# Substitutions in a minibinder against a Teredinibacter leucine-rich repeat protein

The target was a leucine-rich repeat domain-containing protein from Teredinibacter.

Target sequence: MTIKSFYLRRLSPIFLIGYLSSCSQYEFSINERTLYDPLEFQRSVQFADTALQSCVKTNLAEKNITSADQLKRLQCGPGKISSLAGLEIFDQLQQLGLSDNAISNIETLSLLPRLTHINLANNHIIDTQPLSKLNKLQYLNLKGNVALKCASISHQTPKNDLEVIPPNHCLQASH

Starting binder sequence: QKKLTKSEREELLEKYKQKAKEADKKTGKKDYLQRYQRMPKAVNKTDDLDEDDIAFYFNFFMGNDAQ

Predicted starting complex, target first:
Amino acid sequence: MTIKSFYLRRLSPIFLIGYLSSCSQYEFSINERTLYDPLEFQRSVQFADTALQSCVKTNLAEKNITSADQLKRLQCGPGKISSLAGLEIFDQLQQLGLSDNAISNIETLSLLPRLTHINLANNHIIDTQPLSKLNKLQYLNLKGNVALKCASISHQTPKNDLEVIPPNHCLQASH
Amino acid sequence: QKKLTKSEREELLEKYKQKAKEADKKTGKKDYLQRYQRMPKAVNKTDDLDEDDIAFYFNFFMGNDAQ
Repeated sequence: MTIKSFYLRRLSPIFLIGYLSSCSQYEFSINERTLYDPLEFQRSVQFADTALQSCVKTNLAEKNITSADQLKRLQCGPGKISSLAGLEIFDQLQQLGLSDNAISNIETLSLLPRLTHINLANNHIIDTQPLSKLNKLQYLNLKGNVALKCASISHQTPKNDLEVIPPNHCLQASH
Repeated sequence: QKKLTKSEREELLEKYKQKAKEADKKTGKKDYLQRYQRMPKAVNKTDDLDEDDIAFYFNFFMGNDAQ
């Protein structure tokens, strides 16, 4: 424990001050002019489900999406998604592919009024009631949701030309 | 991304139709060509398409269903 080793490490404040001062100084000293970073939106998108986050951020980067209203189509399957929480910020979504995940709770989809096509094949969906508010829905794939309550499908309103692909156990009308 | 003309859309749809036929031959199922039938309808209802949009519809209808 000698002052010599502390001198070498304490003289490193120049490096720390240089880095911090440089970043802080540029950010604060340019206050009269806002710097727009087109990637700021993409970095700000956070999801509790890391599989959902990875898929969404990849789609945002590939399509150069700089605001939530620009995302109209999203393909996030196959994967390990179990929660859709946070997806509601993309309220312009029209086509949503979520096949081959681990989704059971789809309440978030009730907040996406522009959805026309949903693929939820091979998930753990039990109840499709959250989808009953989606008046623009034209295509719904529910195949492979082996625990789905078949009665929840029949509560989907026929207000449009909706094609529903049910799981196999819901095709058993007395046959 | 470049918007497709009507002729370019039809050419891509025919390409994907052939892919669906080949998938049925490889798997021994009569399944992918039936799924393909949804693509022309979805494409025809969508304005301002590029090539990536048609690829999205193919993956959406063909790659997402379990048997």

All structures and binding outcomes were computed, and none has been checked by experiment.

## 1. R38F

Carrying R38F, the binder was predicted to bind better than the starting sequence. Arg38, in binder helix 2, had rested against target Tyr139 and formed a salt bridge with Glu163. Phe38 gave up that bridge but packed against both residues and Ile165, suggesting that broad ring contact suited these strands better than charge pairing. The substitution was retained.

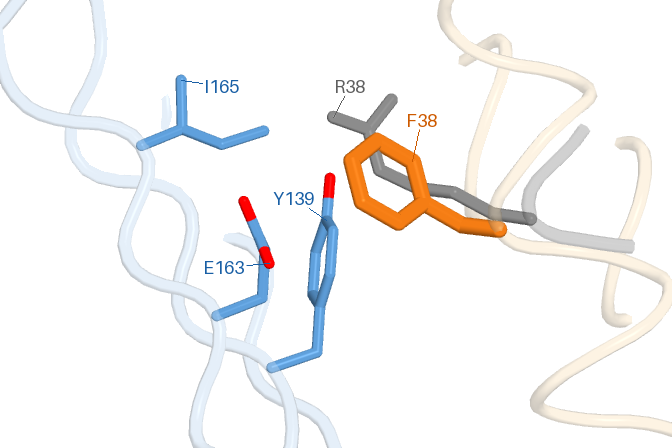
R38F beside target Tyr139, Glu163 and Ile165, with the old side chain gray, the new one orange and target residues blue. The close-ups each come from a single predicted structure, whose polar contacts are dashed; the discussion ignores those that don't recur across predictions.

## 2. F60Y

When F60Y was modeled, the complex was strongly destabilized. Phe60, in binder helix 3, had contacted target Leu96, Gly97, His117, Ile118, Asn119 and Tyr139, with a backbone hydrogen bond to Asn119. The variant could not be placed reliably and was dropped. This snug site probably could not accommodate a hydroxyl.

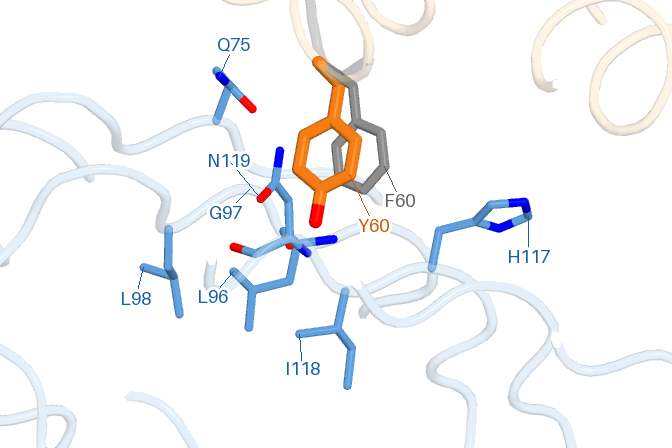
F60Y overlaid on the earlier pose, near target Leu96, Gly97, His117 and Asn119.

## 3. K41T, A42L and F56Y

Under K41T, A42L and F56Y, predicted affinity fell sharply. In binder helix 2, Lys41 and Ala42 had grazed target Asp161 and His117, respectively. Phe56, in helix 3, had lain against target Arg73, Leu74, Gln75 and Gln95. No dependable pose emerged, and the set was discarded. Added bulk at 42 or 56 may have interfered, but neither was isolated.

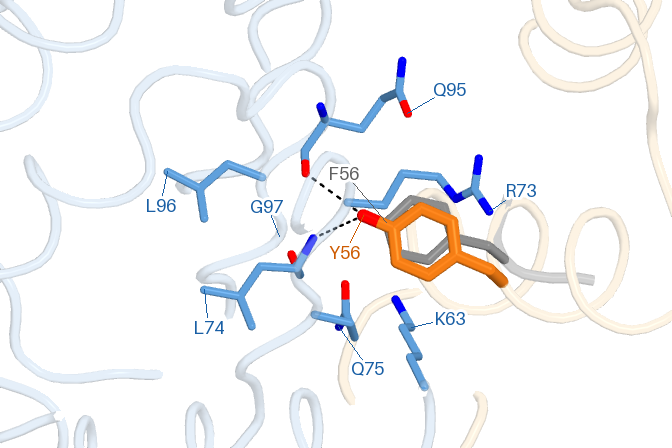
F56Y near target Arg73, Leu74, Gln75 and Gln95.

## 4. F56L

The binder bearing F56L was predicted to engage the target far less tightly than the parent sequence. Its placement was uncertain, and it was rejected. Leucine is hydrophobic but smaller, so the target strands at Arg73–Gln75 and Gln95 probably needed the flat phenyl ring.

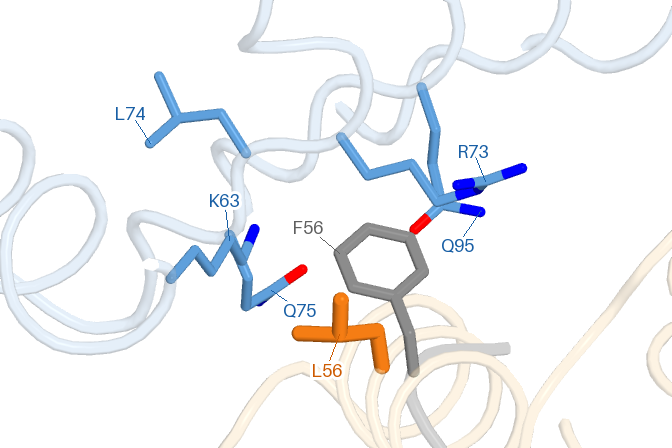
F56L near target Arg73, Leu74, Gln75 and Gln95.

## 5. R35Q

With R35Q, the binder was predicted to bind better than the parent sequence. Arg35, in helix 2, had made no lasting contact, whereas the glutamine amide hydrogen-bonded to target Tyr139. Binder Asn59 also gained a backbone hydrogen bond to target Gln75. Either may have helped in this background, and the substitution was kept.

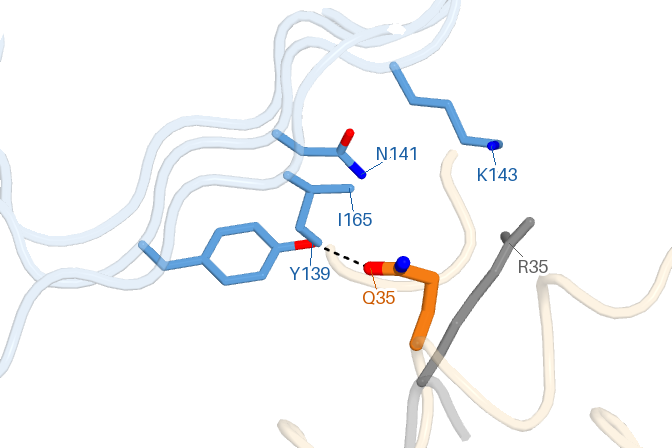
R35Q near target Tyr139, Asn141, Lys143 and Ile165.

## 6. Y57F

Modeling Y57F stabilized the complex. In the parent sequence, Tyr57 of helix 3 had no consistent contact. Phe57 packed against target Arg73 and Gln95, although binder Asn64 lost contact with target Pro78. Removing the hydroxyl may have let the ring settle against those long side chains. The substitution was carried forward.

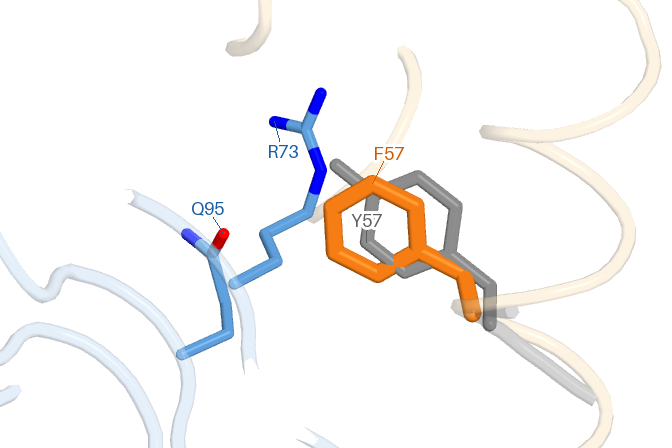
Y57F beside target Arg73 and Gln95.

## 7. K19I, P40K and K45Q

Under K19I, P40K and K45Q, predicted affinity held steady. Binder positions 19 (helix 1) and 40 (helix 2) lacked stable contacts before and after, and Gln45 (helix 2), like Lys45, only brushed target Gln138. A backbone hydrogen bond from binder Gly63 to target Ser99 disappeared without evident cost. The set was not adopted.

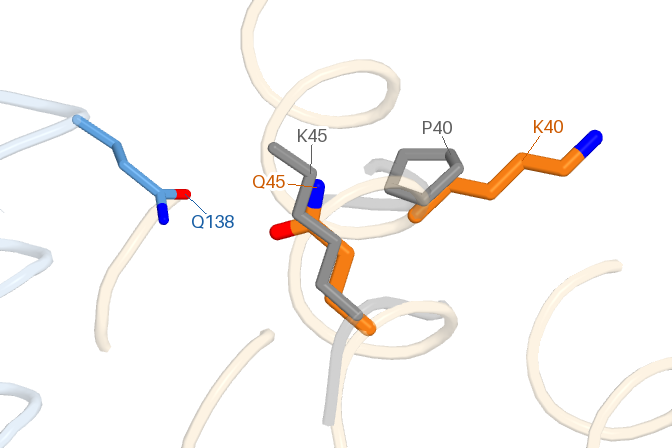
K45Q and P40K, shown with target Gln138.

## 8. F38V

The binder bearing F38V was expected to engage the target far less tightly than the parent sequence. Valine lost the ring's contacts with target Tyr139 and Ile165 and scarcely reached Glu163. The pose shifted, and hydrogen bonds from binder Gln35 to Tyr139 and binder Gly63 to Ser99 were lost. Valine was probably too short for this site and was rejected.

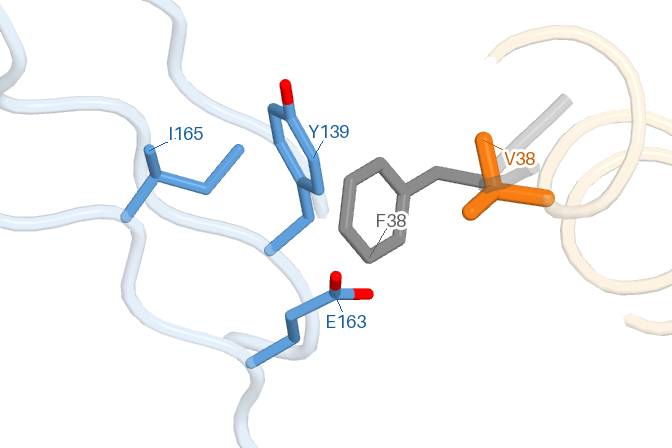
F38V near target Tyr139, Glu163 and Ile165.

## 9. D31E

Carrying D31E, the binder was predicted to bind like the parent sequence. Either acid at this binder loop position formed a salt bridge with target Lys143, so the extra length apparently added little. Asp31 remained.

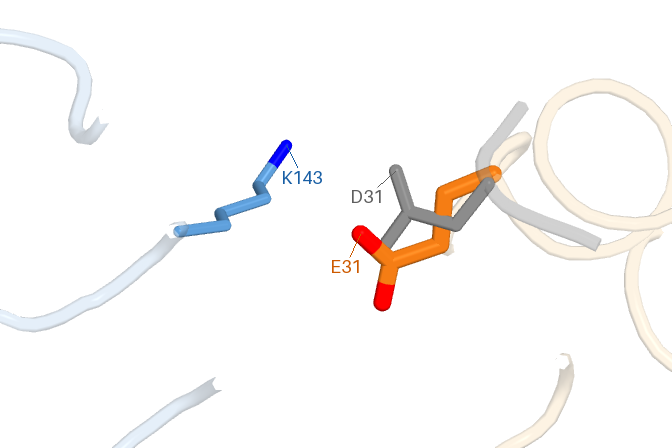
D31E beside target Lys143.

## 10. A42K, K45M and F61V

When A42K, K45M and F61V were modeled, the complex was strongly destabilized. Binder Ala42 had packed against target His117, Lys45 had skimmed Gln138, and Phe61 of helix 3 had rested on Tyr139. The variant gave no trustworthy pose and was discarded. Crowding at 42 or loss of the ring at 61 was plausible, but the effects could not be separated.

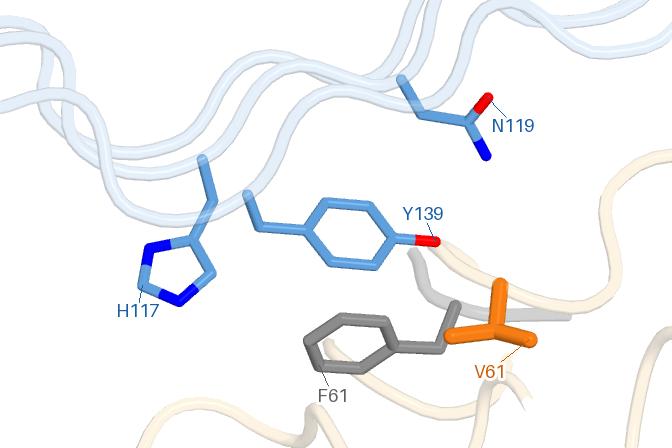
F61V near target His117, Asn119 and Tyr139.

## 11. T46Y

Under T46Y, predicted affinity was essentially unchanged. Thr46, in a binder loop, had lightly touched target Arg73, while the longer tyrosine hydrogen-bonded to target Gln94 and Gln95. These bonds brought no evident gain, perhaps because they merely replaced bonds to water. The parent sequence was kept.

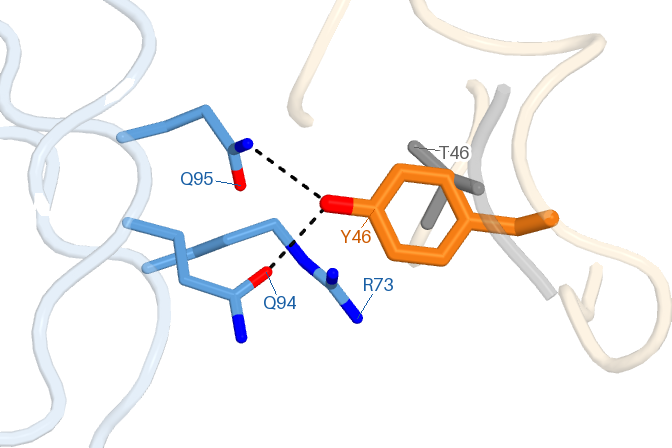
T46Y near target Arg73, Gln94 and Gln95.

## 12. K45Q, T46Y and N59R

The binder bearing K45Q, T46Y and N59R was predicted to engage the target more tightly than the parent sequence. Gln45 turned a marginal contact with target Gln138 into a hydrogen bond, and Tyr46 again bonded to Gln94 and Gln95. Arg59, in helix 3, only grazed target Gln75, as Asn59 had. Neither T46Y alone nor the set containing K45Q in step 7 had helped. The polar contacts may have acted together, although a contribution from Arg59 could not be excluded. All three substitutions were retained.

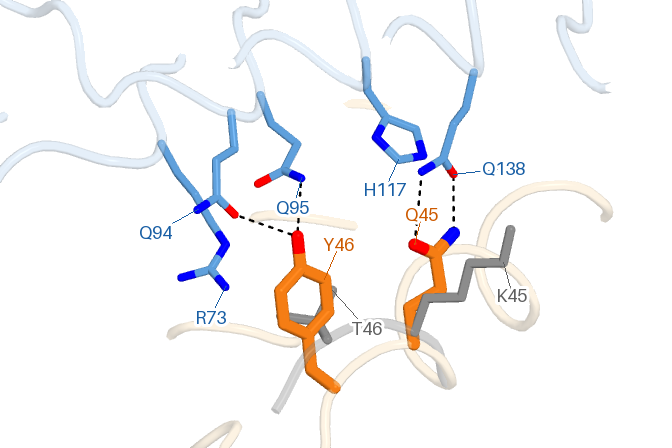
T46Y and K45Q near target Gln94, Gln95 and Gln138.

## 13. D65E

With D65E, the binder was predicted to bind about as well as the parent sequence. Asp65, in a binder loop, had made a glancing contact with target Pro78, whose loss in the variant appeared unimportant. Asp65 was kept.

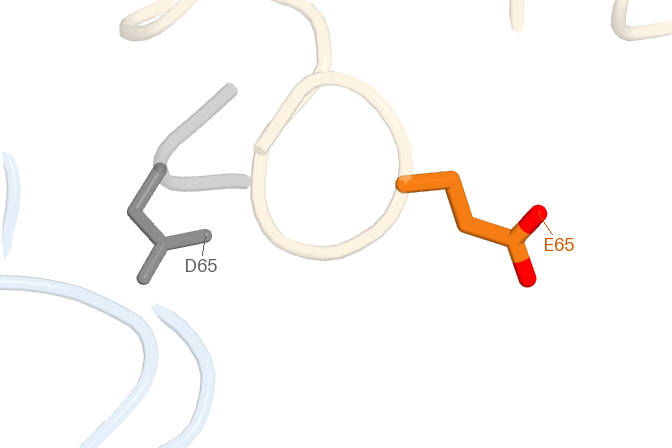
D65E with the old binder overlaid on the new pose and no target residue close enough to draw.

## 14. S7E, K19I and A55E

When S7E, K19I and A55E were modeled, the complex was essentially unaffected. Binder positions 7 and 19 (helix 1) and 55 (helix 3) made no persistent target contact in either sequence, which probably explained their tolerance of altered charge. None was adopted.

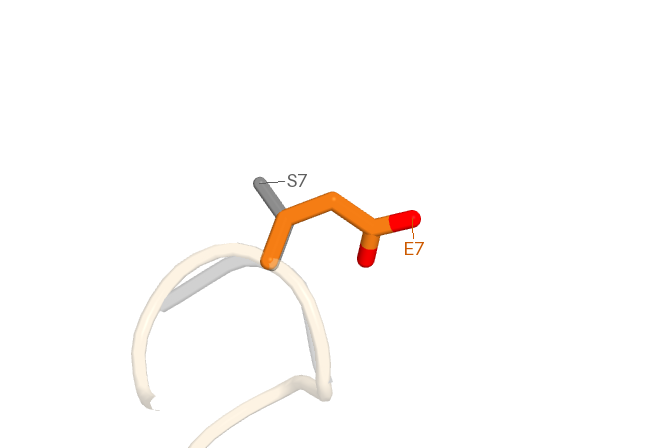
S7E, with no target residue close enough to draw.

## 15. Q35R

Under Q35R, predicted affinity held steady. Restoring arginine removed the hydrogen bond to target Tyr139 and supplied no replacement. That bond was therefore apparently dispensable in this background, and the contacts did not explain the contrast with step 5. Gln35 stayed.

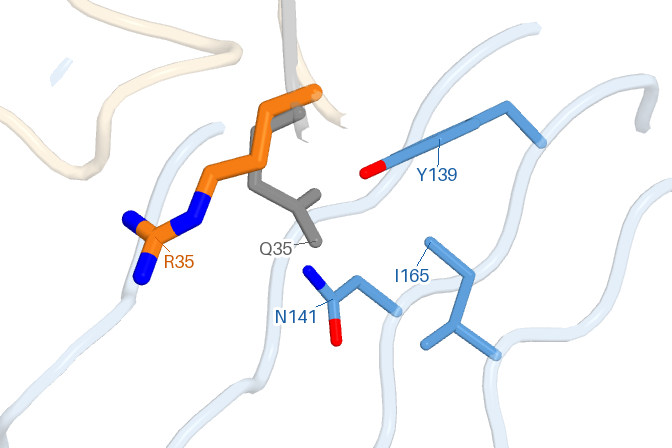
Q35R near target Tyr139, Asn141 and Ile165.

## 16. D31E

The binder bearing D31E was expected to engage the target about as tightly as the parent sequence. Binder Asp31 now only just reached target Lys143, whereas glutamate formed a salt bridge. Such pairs often contribute little when exposed to water, which may have applied here. The substitution was not kept.

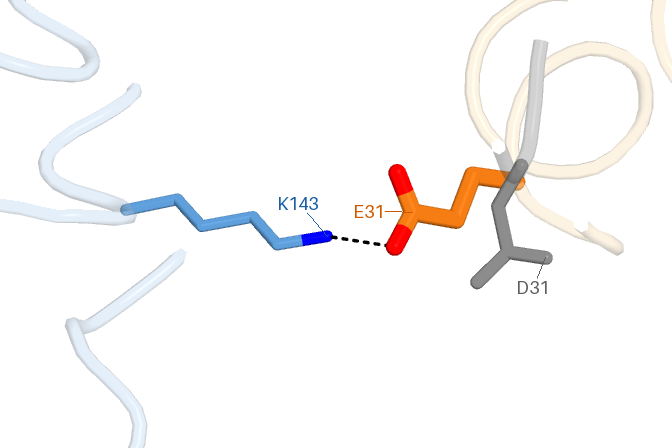
D31E near target Lys143.

## 17. Q18K

Carrying Q18K, the binder was predicted to bind like the parent sequence. Neither side chain at this helix 1 position contacted the target consistently, so the added charge presumably found no partner. Gln18 remained.

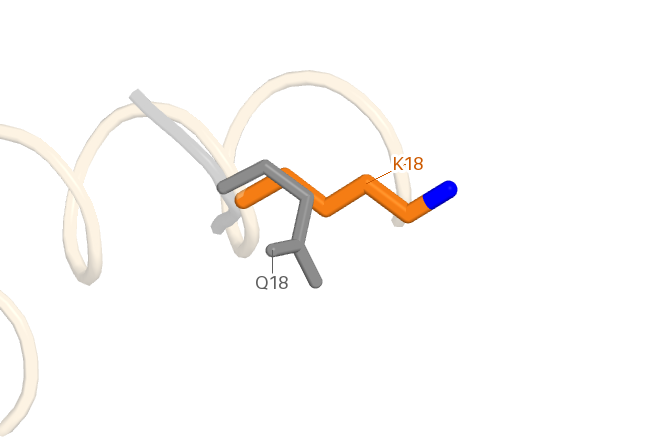
Q18K, with no target residue close enough to draw.

## 18. F38Y

Modeling F38Y left the stability of the complex about the same. Tyr38 preserved the packing against target Tyr139, Glu163 and Ile165 and added a hydrogen bond to Glu163. The ring thus appeared to matter more than the hydroxyl, and Phe38 was kept.

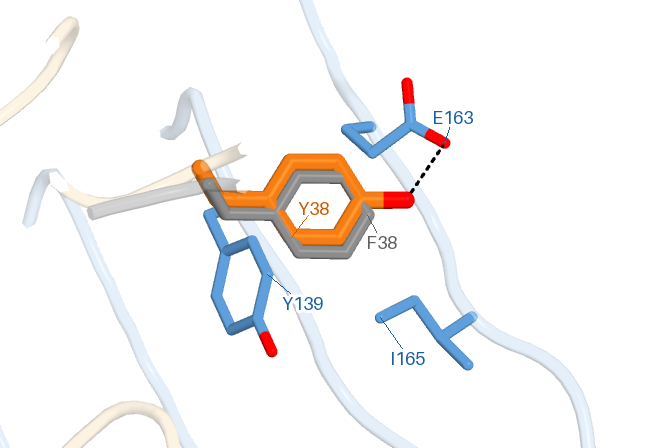
F38Y beside target Tyr139, Glu163 and Ile165.

## Final design and interface preferences

The best design came from step 12 and carried R35Q, R38F, K45Q, T46Y, Y57F and N59R. It was predicted to bind far better than the starting sequence, with a confidently modeled interface.

Final binder sequence: QKKLTKSEREELLEKYKQKAKEADKKTGKKDYLQQYQFMPKAVNQYDDLDEDDIAFFFRFFMGNDAQ

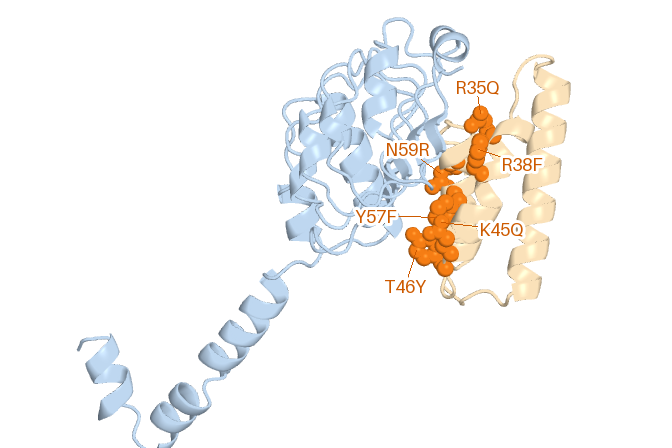
The final complex, with the target pale blue, the binder pale orange and side chains that differ from the start as orange spheres.

The predictions favored aromatic rings from binder helices 2 and 3 laid across the target's strands. Position 38 suited phenylalanine or tyrosine against target Tyr139, Glu163 and Ile165. Phenylalanine was preferred at 56 and 57, near target Arg73 and Gln95, and at 60, in the site spanning Leu96, Gly97 and His117–Asn119. Binder Ala42 on His117 and Phe61 on Tyr139 were best left alone, although both were changed only in combinations.

Polar contacts completed the interface: binder Gln35 with target Tyr139, Gln45 with Gln138, Tyr46 with Gln94 and Gln95, Asp53 with Arg73, and the Gly63 backbone with Ser99. Gln45 and Tyr46 were favored as a set with Arg59, while an added hydrogen bond or salt bridge alone often changed little, as did substitutions away from the interface. Above all, the predictions argued against smaller aliphatic side chains at 38 or 56 and against a hydroxyl on the ring at 60.